# Designing a minibinder for an HK97 gp10 family phage protein

The target is an HK97 gp10 family phage protein from Sphingomonadaceae.

Target sequence: MAFNPNALKSVSAVADLSKTGKRTARDVVLEAIKTQIALFNDPKKDGRRWFRSGASDTAFSIRYGNSALKLRGDETQLAVETKAFPEAMAYFADEIGKGVFDAQLDALEKARAARTDKMRETRKTKPKADKAAS

Starting binder: SMSREEIRRALEGARETVESAKRIVLAAMREAREQGMSPETQNRLASIMISLVLARANLSEAIRELQ

This is the structural model for those sequences.
């Protein structure tokens, strides 16, 4: 069955779809992990790194905004052989996608929402800049 | 036309396929690194891996909605 492009509608013309889709905290962290792997693969590329590499090992965190996830127990930093850093990131991406960190991400999302509401209250009508920065 | 349950089972099959693709892409990431492929190629593979993780998460959500 061939799709007819004339059936397409502008999103602005469909009331229940006119708002921009929301990114979950999970999606934000996953995109940031992709960025971190790109930074790892190009040492001269500009960007804030979640990792620092020594001679044989790379220490890292995984962050949502300015907050680090507890990756193993209470540990917010771990280390892996440098050559295995992309695989470690893929491992945690998979765990995040499966919901392993949802409780932490929900708490961080609520904390961000509460901070945004407080800022809106003190700043009166100033538009909030609540986009994920990473 | 498919019933709600038939759609759900089709999506469960799709999720299994995505899991298989993730394993293949992970192996490709390891191989590309070991062969010293360009940063552009290695980044492309990592991007594909993250996209598959997201697809699996969205499939899980859709499956839950169809229960």
């Amino acid at each position: 069955m061939a799709f007819n492009p004339n059936a397409l509608k502008s999103v602005s013309a469909v009331a229940d779809l006119s708002k921009t889709g929301k990114r979950t905290a999970r999606d934000v962290v996953l995109e940031a992990i992709k960025t971190q792997i790109a930074l790892f693969n190009d040492p001269k590329k500009d960007g804030r790194r979640w990792f620092r590499s020594g001679a044989s090992d790379t220490a890292f965190s995984i962050r949502y905004g300015n907050s680090a996830l507890k990756l193993r127990g209470d540990e917010t930093q771990l280390a892996v052989e440098t050559k295995a850093f992309p695989e470690a990131m893929a491992y945690f991406a998979d765990e995040i996608g499966k919901g392993v960190f949802d409780a932490q991400l929900d708490a961080l999302e609520k904390a961000r929402a509460a901070r945004t509401d407080k800022m809106r209250e003190t700043r009166k009508t100033k538009p909030k800049a609540d986009k994920a920065a990473s | 036309s498919m019933s709600r349950e038939e759609i759900r089972r089709a999506l469960e099959g799709a999720r299994e396929t995505v899991e298989s693709a993730k394993r293949i892409v992970l192996a490709a990431m390891r191989e590309a690194r070991e062969q010293g492929m360009s940063p552009e190629t290695q980044n492309r593979l990592a991007s594909i891996m993250i996209s598959l993780v997201l697809a699996r998460a969205n499939l899980s959500e859709a499956i839950r909605e169809l229960q």

All structures and effects on binding described here are computed, so they are plausible estimates rather than measurements.

## The binder's second helix

Trial 1. What happens with S47->W, which puts a large aromatic side chain on the binder's second helix?

Prediction: The swap is expected to impair binding. The small serine rests against target K34, whereas the tryptophan variant cannot be placed reliably. The ring may be too bulky here, though there are no dependable contacts to confirm it.

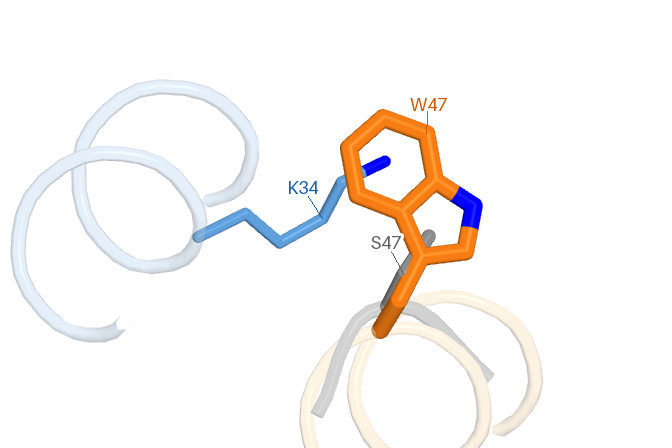
S47->W beside target K34, with the old side chain in gray, the new one in orange and the target's residues in blue. In every panel, a dashed line is a polar contact in that particular model; the description keeps to bonds found in a majority of the models.

Trial 2. Does adding a hydroxyl farther along that helix, with A57->S, matter?

Prediction: Modelled binding stays about the same. Alanine only grazes target R26 and G97, while serine hydrogen-bonds to R26 and sits against G97. The new bond may merely repay the cost of taking the hydroxyl out of water, and alanine stays.

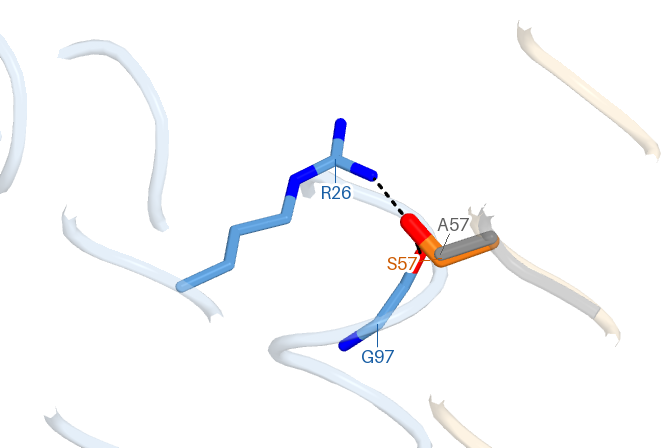
A57->S with target R26 and G97.

Trial 3. How does the binder fare with N43->L, a hydrophobic side chain in place of a similarly sized amide?

Prediction: Leucine is predicted to impair binding. Asparagine lies against target A38 and hydrogen-bonds to target N41, a loop residue. Leucine's side chain cannot make that bond, which may be why the variant has no trustworthy placement.

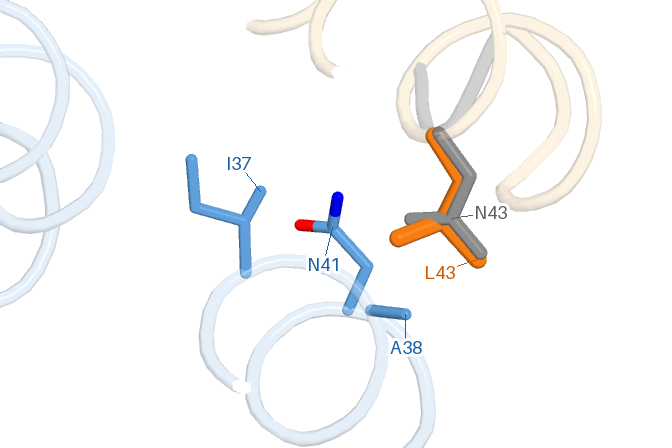
N43->L, with the variant laid onto the earlier design's pose, near target I37, A38 and N41.

Trial 4. What does a larger, branched side chain do in A46->I?

Prediction: It is computed to impair binding. Isoleucine keeps alanine's contact with target I37 and reaches P86. Elsewhere, binder R30 loses its salt bridge to target E87 and binder V53 leaves target A93, suggesting that fitting isoleucine shifts the interface.

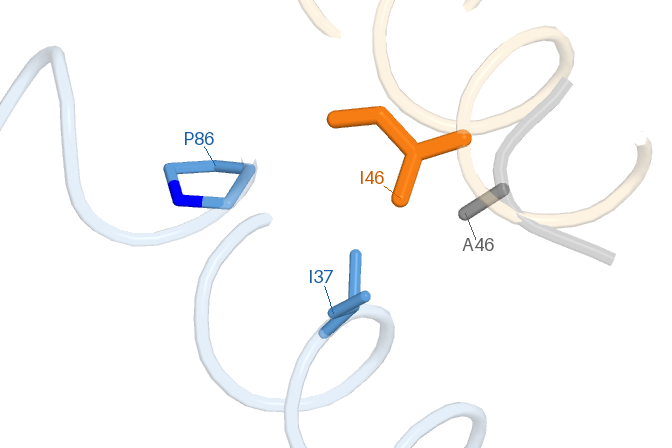
A46->I with target I37 and P86.

Trial 5. And what about an aromatic ring at the same position, A46->F?

Prediction: This swap is predicted to improve binding greatly. Where alanine meets only target I37, phenylalanine lies against I33, K34, I37, M89 and A90. Its flat ring appears to fill a largely hydrophobic groove between target helices. This variant replaces the starting binder as the parent sequence, on which further swaps are made.

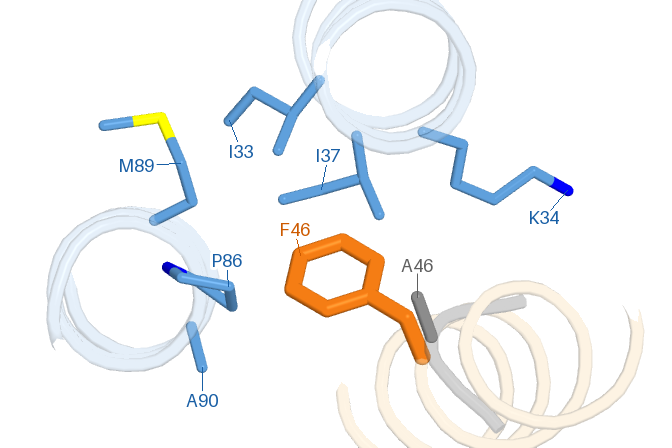
A46->F among target I33, K34, I37, P86, M89 and A90.

## The groove and its acidic border

Trial 6. What follows from K22->M + F46->T + M49->F, which alters both binder helices?

Prediction: Together they are expected to impair binding severely. Threonine touches only target I37 and P86, vacating much of the groove. On the first helix, methionine gives up lysine's salt bridge to target D94. Binder F49 keeps the contact with target A90 and adds D94, apparently too little to compensate, although the separate effects are unknown.

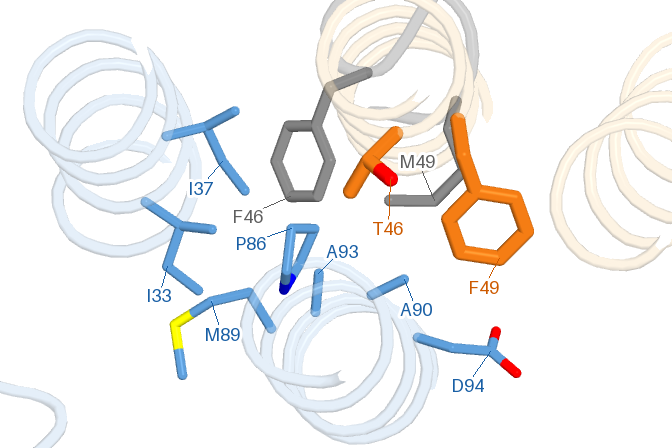
F46->T + M49->F with target I33, I37, P86, M89, A90, A93 and D94.

Trial 7. How does a charge reversal combine with larger aromatics in R33->D + F46->W + V53->Y?

Prediction: The combination is predicted to impair binding sharply. In the parent sequence, R33 pairs with target E87, F46 occupies the groove and V53 touches target D94. The variant's placement is too uncertain to read. Repulsion between aspartate and E87 is a possible cause, as is crowding by either ring.

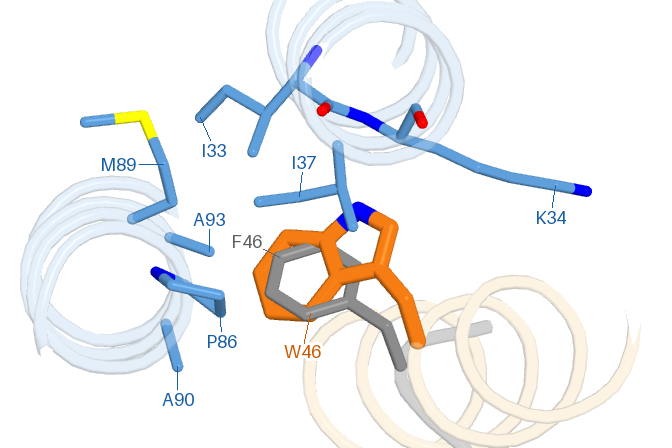
F46->W with target I33, K34, I37, P86, M89, A90 and A93.

Trial 8. What is the effect of removing a side chain from the first helix with R30->G?

Prediction: Binding is computed to be essentially unchanged, and the parent sequence keeps arginine. Glycine loses the salt bridge to target E87 and hardly reaches that residue. The bridge may be dispensable because binder R33 also pairs with E87.

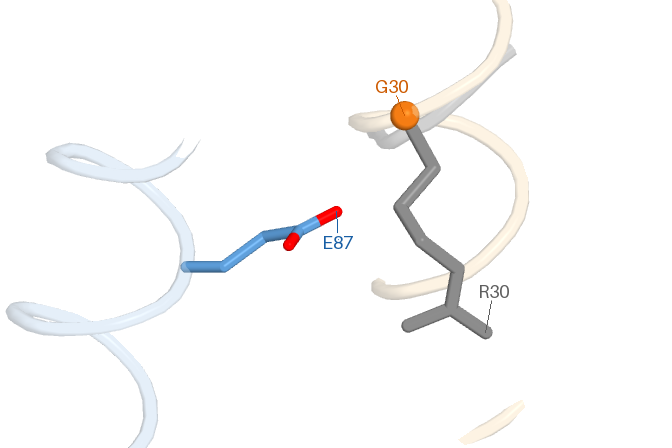
R30->G beside target E87.

Trial 9. What do K22->Y + V53->L + A57->T do around target D94 and G97?

Prediction: They are predicted to impair binding greatly. Tyrosine only brushes target A90 and D94, and lysine's salt bridge is gone. Leucine adds a contact with target A93, and threonine hydrogen-bonds to the backbone of target G97, where alanine simply rested. The lost charge pair may matter, but this trial cannot single it out.

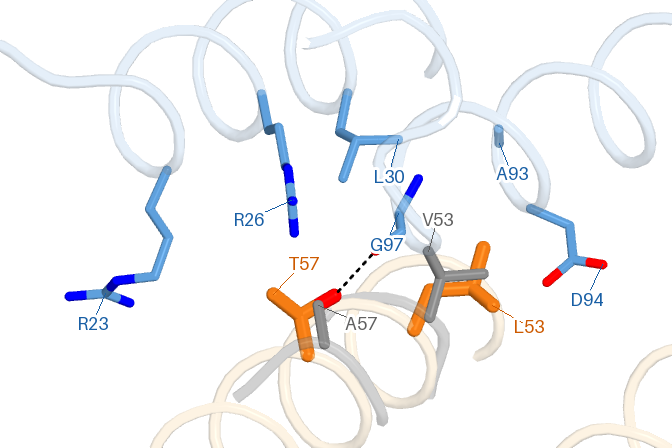
V53->L + A57->T with target R23, R26, L30, A93, D94 and G97.

Trial 10. How does a smaller hydrophobic side chain behave in the groove, with F46->V?

Prediction: Valine is expected to impair binding by a wide margin. It retains target I37 but loses I33, K34, M89 and A90. Hydrophobic character seems insufficient without the ring's reach and shape.

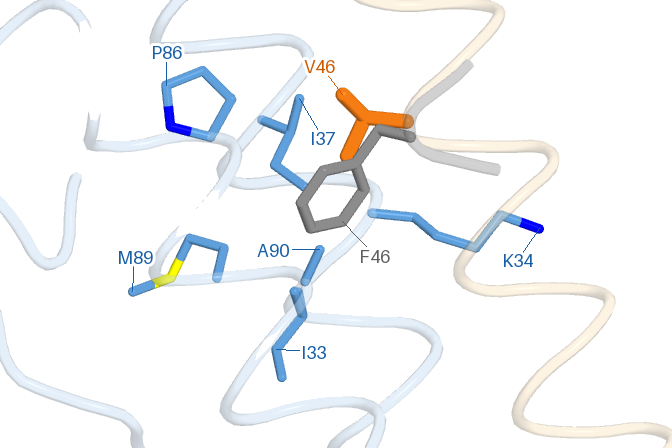
F46->V with target I33, K34, I37, P86, M89 and A90.

Trial 11. What does V53->L do by itself?

Prediction: Alone, it is predicted to impair binding, though less than the combination in trial 9. Leucine keeps valine's contact with target D94 and adds A93, so the contacts do not explain the result.

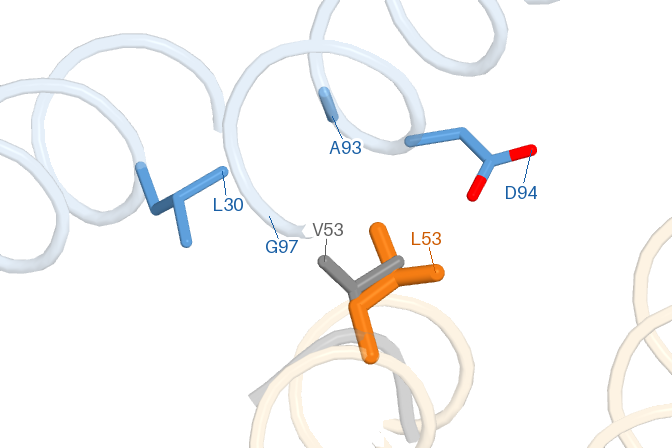
V53->L with target L30, A93, D94 and G97.

Trial 12. What comes of introducing hydroxyls and a lysine through R30->S + F46->Y + I50->K?

Prediction: This set is computed to impair binding strongly. Serine replaces the salt bridge to target E87 with a hydrogen bond. Tyrosine bonds to the backbone of target L30 and reaches A93, but loses M89 and A90. Lysine keeps isoleucine's contact with target L30, loses K34 and forms a salt bridge to E31. Burying polar groups on this hydrophobic surface may cost more than the new bonds return.

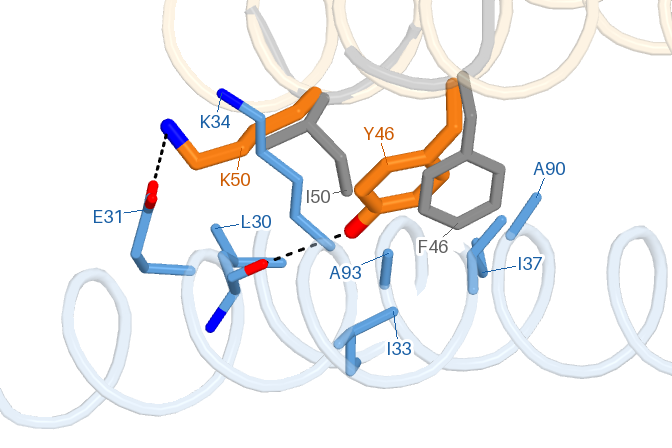
F46->Y + I50->K with target L30, E31, I33, K34, I37, A90 and A93.

## In and around the groove, and the binder's outer surface

Trial 13. How does the design respond to R33->M + M49->Y + L54->R?

Prediction: These swaps are predicted to improve binding, and all three enter the parent sequence. Methionine gives up arginine's salt bridge to target E87 and its hydrogen bond to the K83 backbone, settling against K83 and P86. Tyrosine preserves the contact with target A90.

At binder position 54, arginine trades leucine's contact with target L30 for salt bridges to D27 and E31 and a hydrogen bond to the D27 backbone. Binder S47 also gains a hydrogen bond to target K34. Pairing with the acidic patch plausibly outweighs repulsion from nearby target R23 and K34, but no swap can take the credit alone.

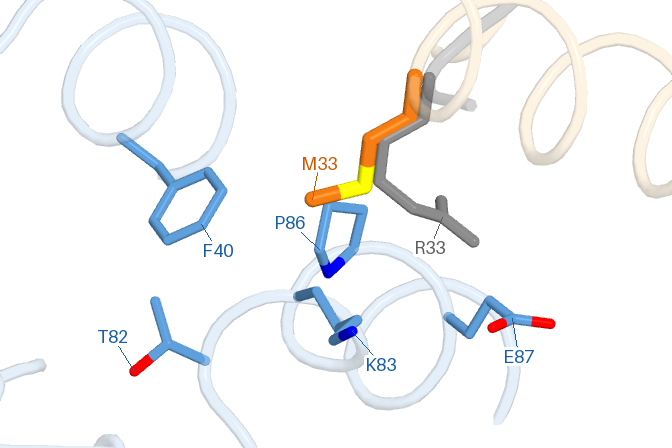
R33->M with target F40, T82, K83, P86 and E87.

Trial 14. Does a negative charge on the first helix, S20->E, make a difference?

Prediction: Expected binding is much the same, and the swap is not kept. Neither serine nor glutamate makes lasting contact with the target.

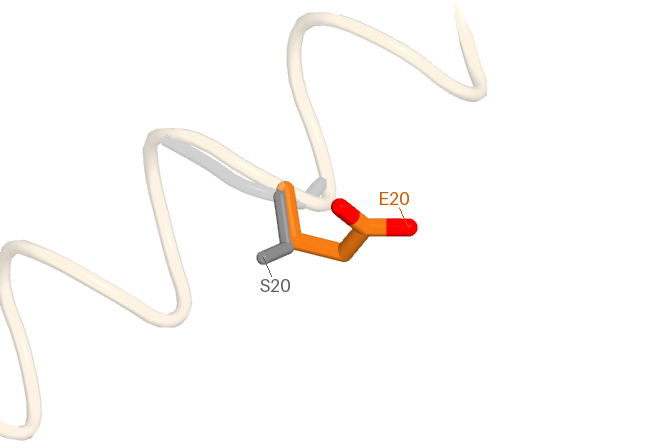
S20->E, with no target residue close enough to be drawn.

Trial 15. What happens when F46->A restores the original residue in the current parent sequence?

Prediction: The reversal is predicted to impair binding. Alanine again reaches only target I37, while binder S47 and I50 lose their respective hydrogen bond and contact with target K34. The ring may therefore help position its neighbours as well as fill the groove.

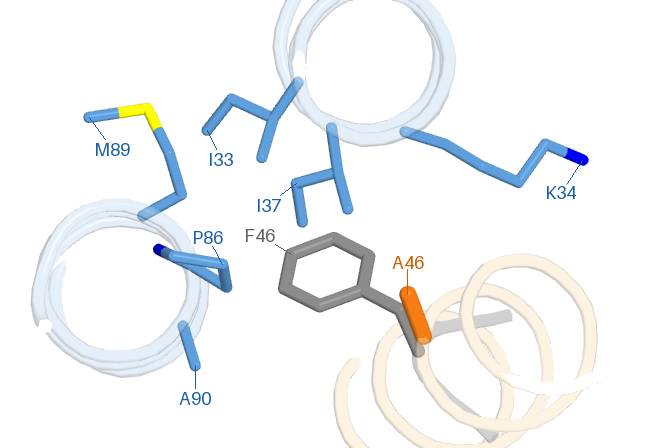
F46->A with target I33, K34, I37, P86, M89 and A90.

Trial 16. What about I7->M, near the start of the first helix?

Prediction: No appreciable change in binding is predicted, so isoleucine remains. Neither side chain consistently reaches the target. Binder V53 loses touch with target L30 and binder R54 loses its bond to the target's D27 backbone, apparently at little cost.

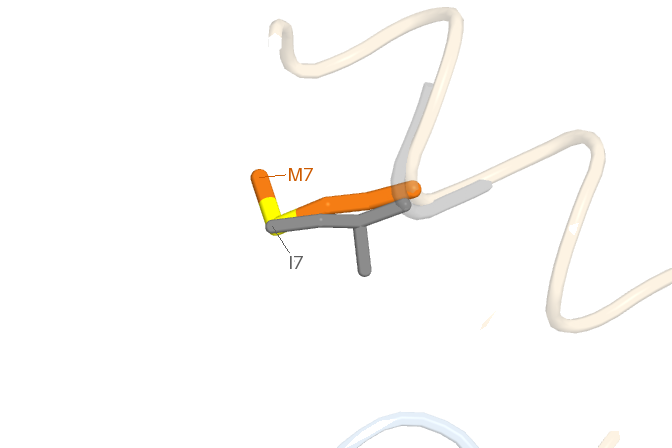
I7->M, with the old binder laid onto the new pose and no target residue close enough to be drawn.

## The whole interface

The best design comes from trial 13 and carries R33->M + A46->F + M49->Y + L54->R. It is predicted to bind far better than the starting binder, and its interface is modelled with confidence.

Final binder: SMSREEIRRALEGARETVESAKRIVLAAMREAMEQGMSPETQNRLFSIYISLVRARANLSEAIRELQ

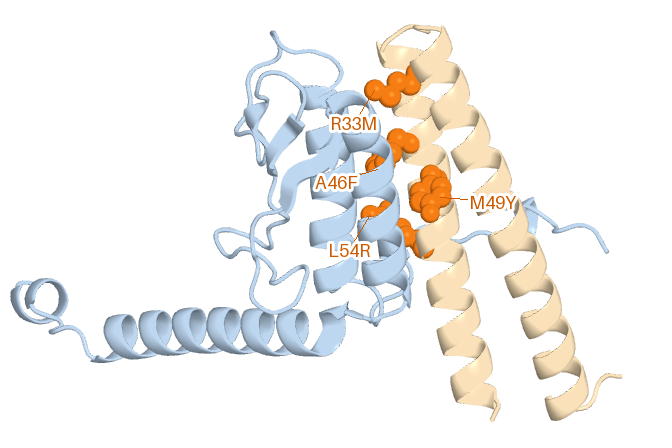
The final complex, with the target in pale blue, the binder in pale orange and the side chains that differ from the start as orange spheres.

Above all, the predictions favor phenylalanine at binder position 46, lying among target I33, K34, I37, M89 and A90. Alanine, valine and isoleucine serve less well. Threonine, tyrosine and tryptophan appear only in unfavorable combinations, so the evidence against them is less direct.

Around that ring, the favored binder has hydrophobic I50 and V53 against target L30, a small S47 beside target K34, and N43 hydrogen-bonded to target N41. Binder M33, Y49 and R54 are favored as a group, placing nonpolar surface against target P86 and A90 and a positive charge by D27 and E31. Binder K22 is probably worth keeping opposite target D94, though it is never changed alone. Binder R30 looks dispensable, at least while R33 is present.

The predictions argue against tryptophan at binder position 47, leucine at 43 or 53, and, more tentatively, new polar groups at 46 and 50. They favor a closely fitting nonpolar ring in the groove, with hydrogen bonds and complementary charges around its edges.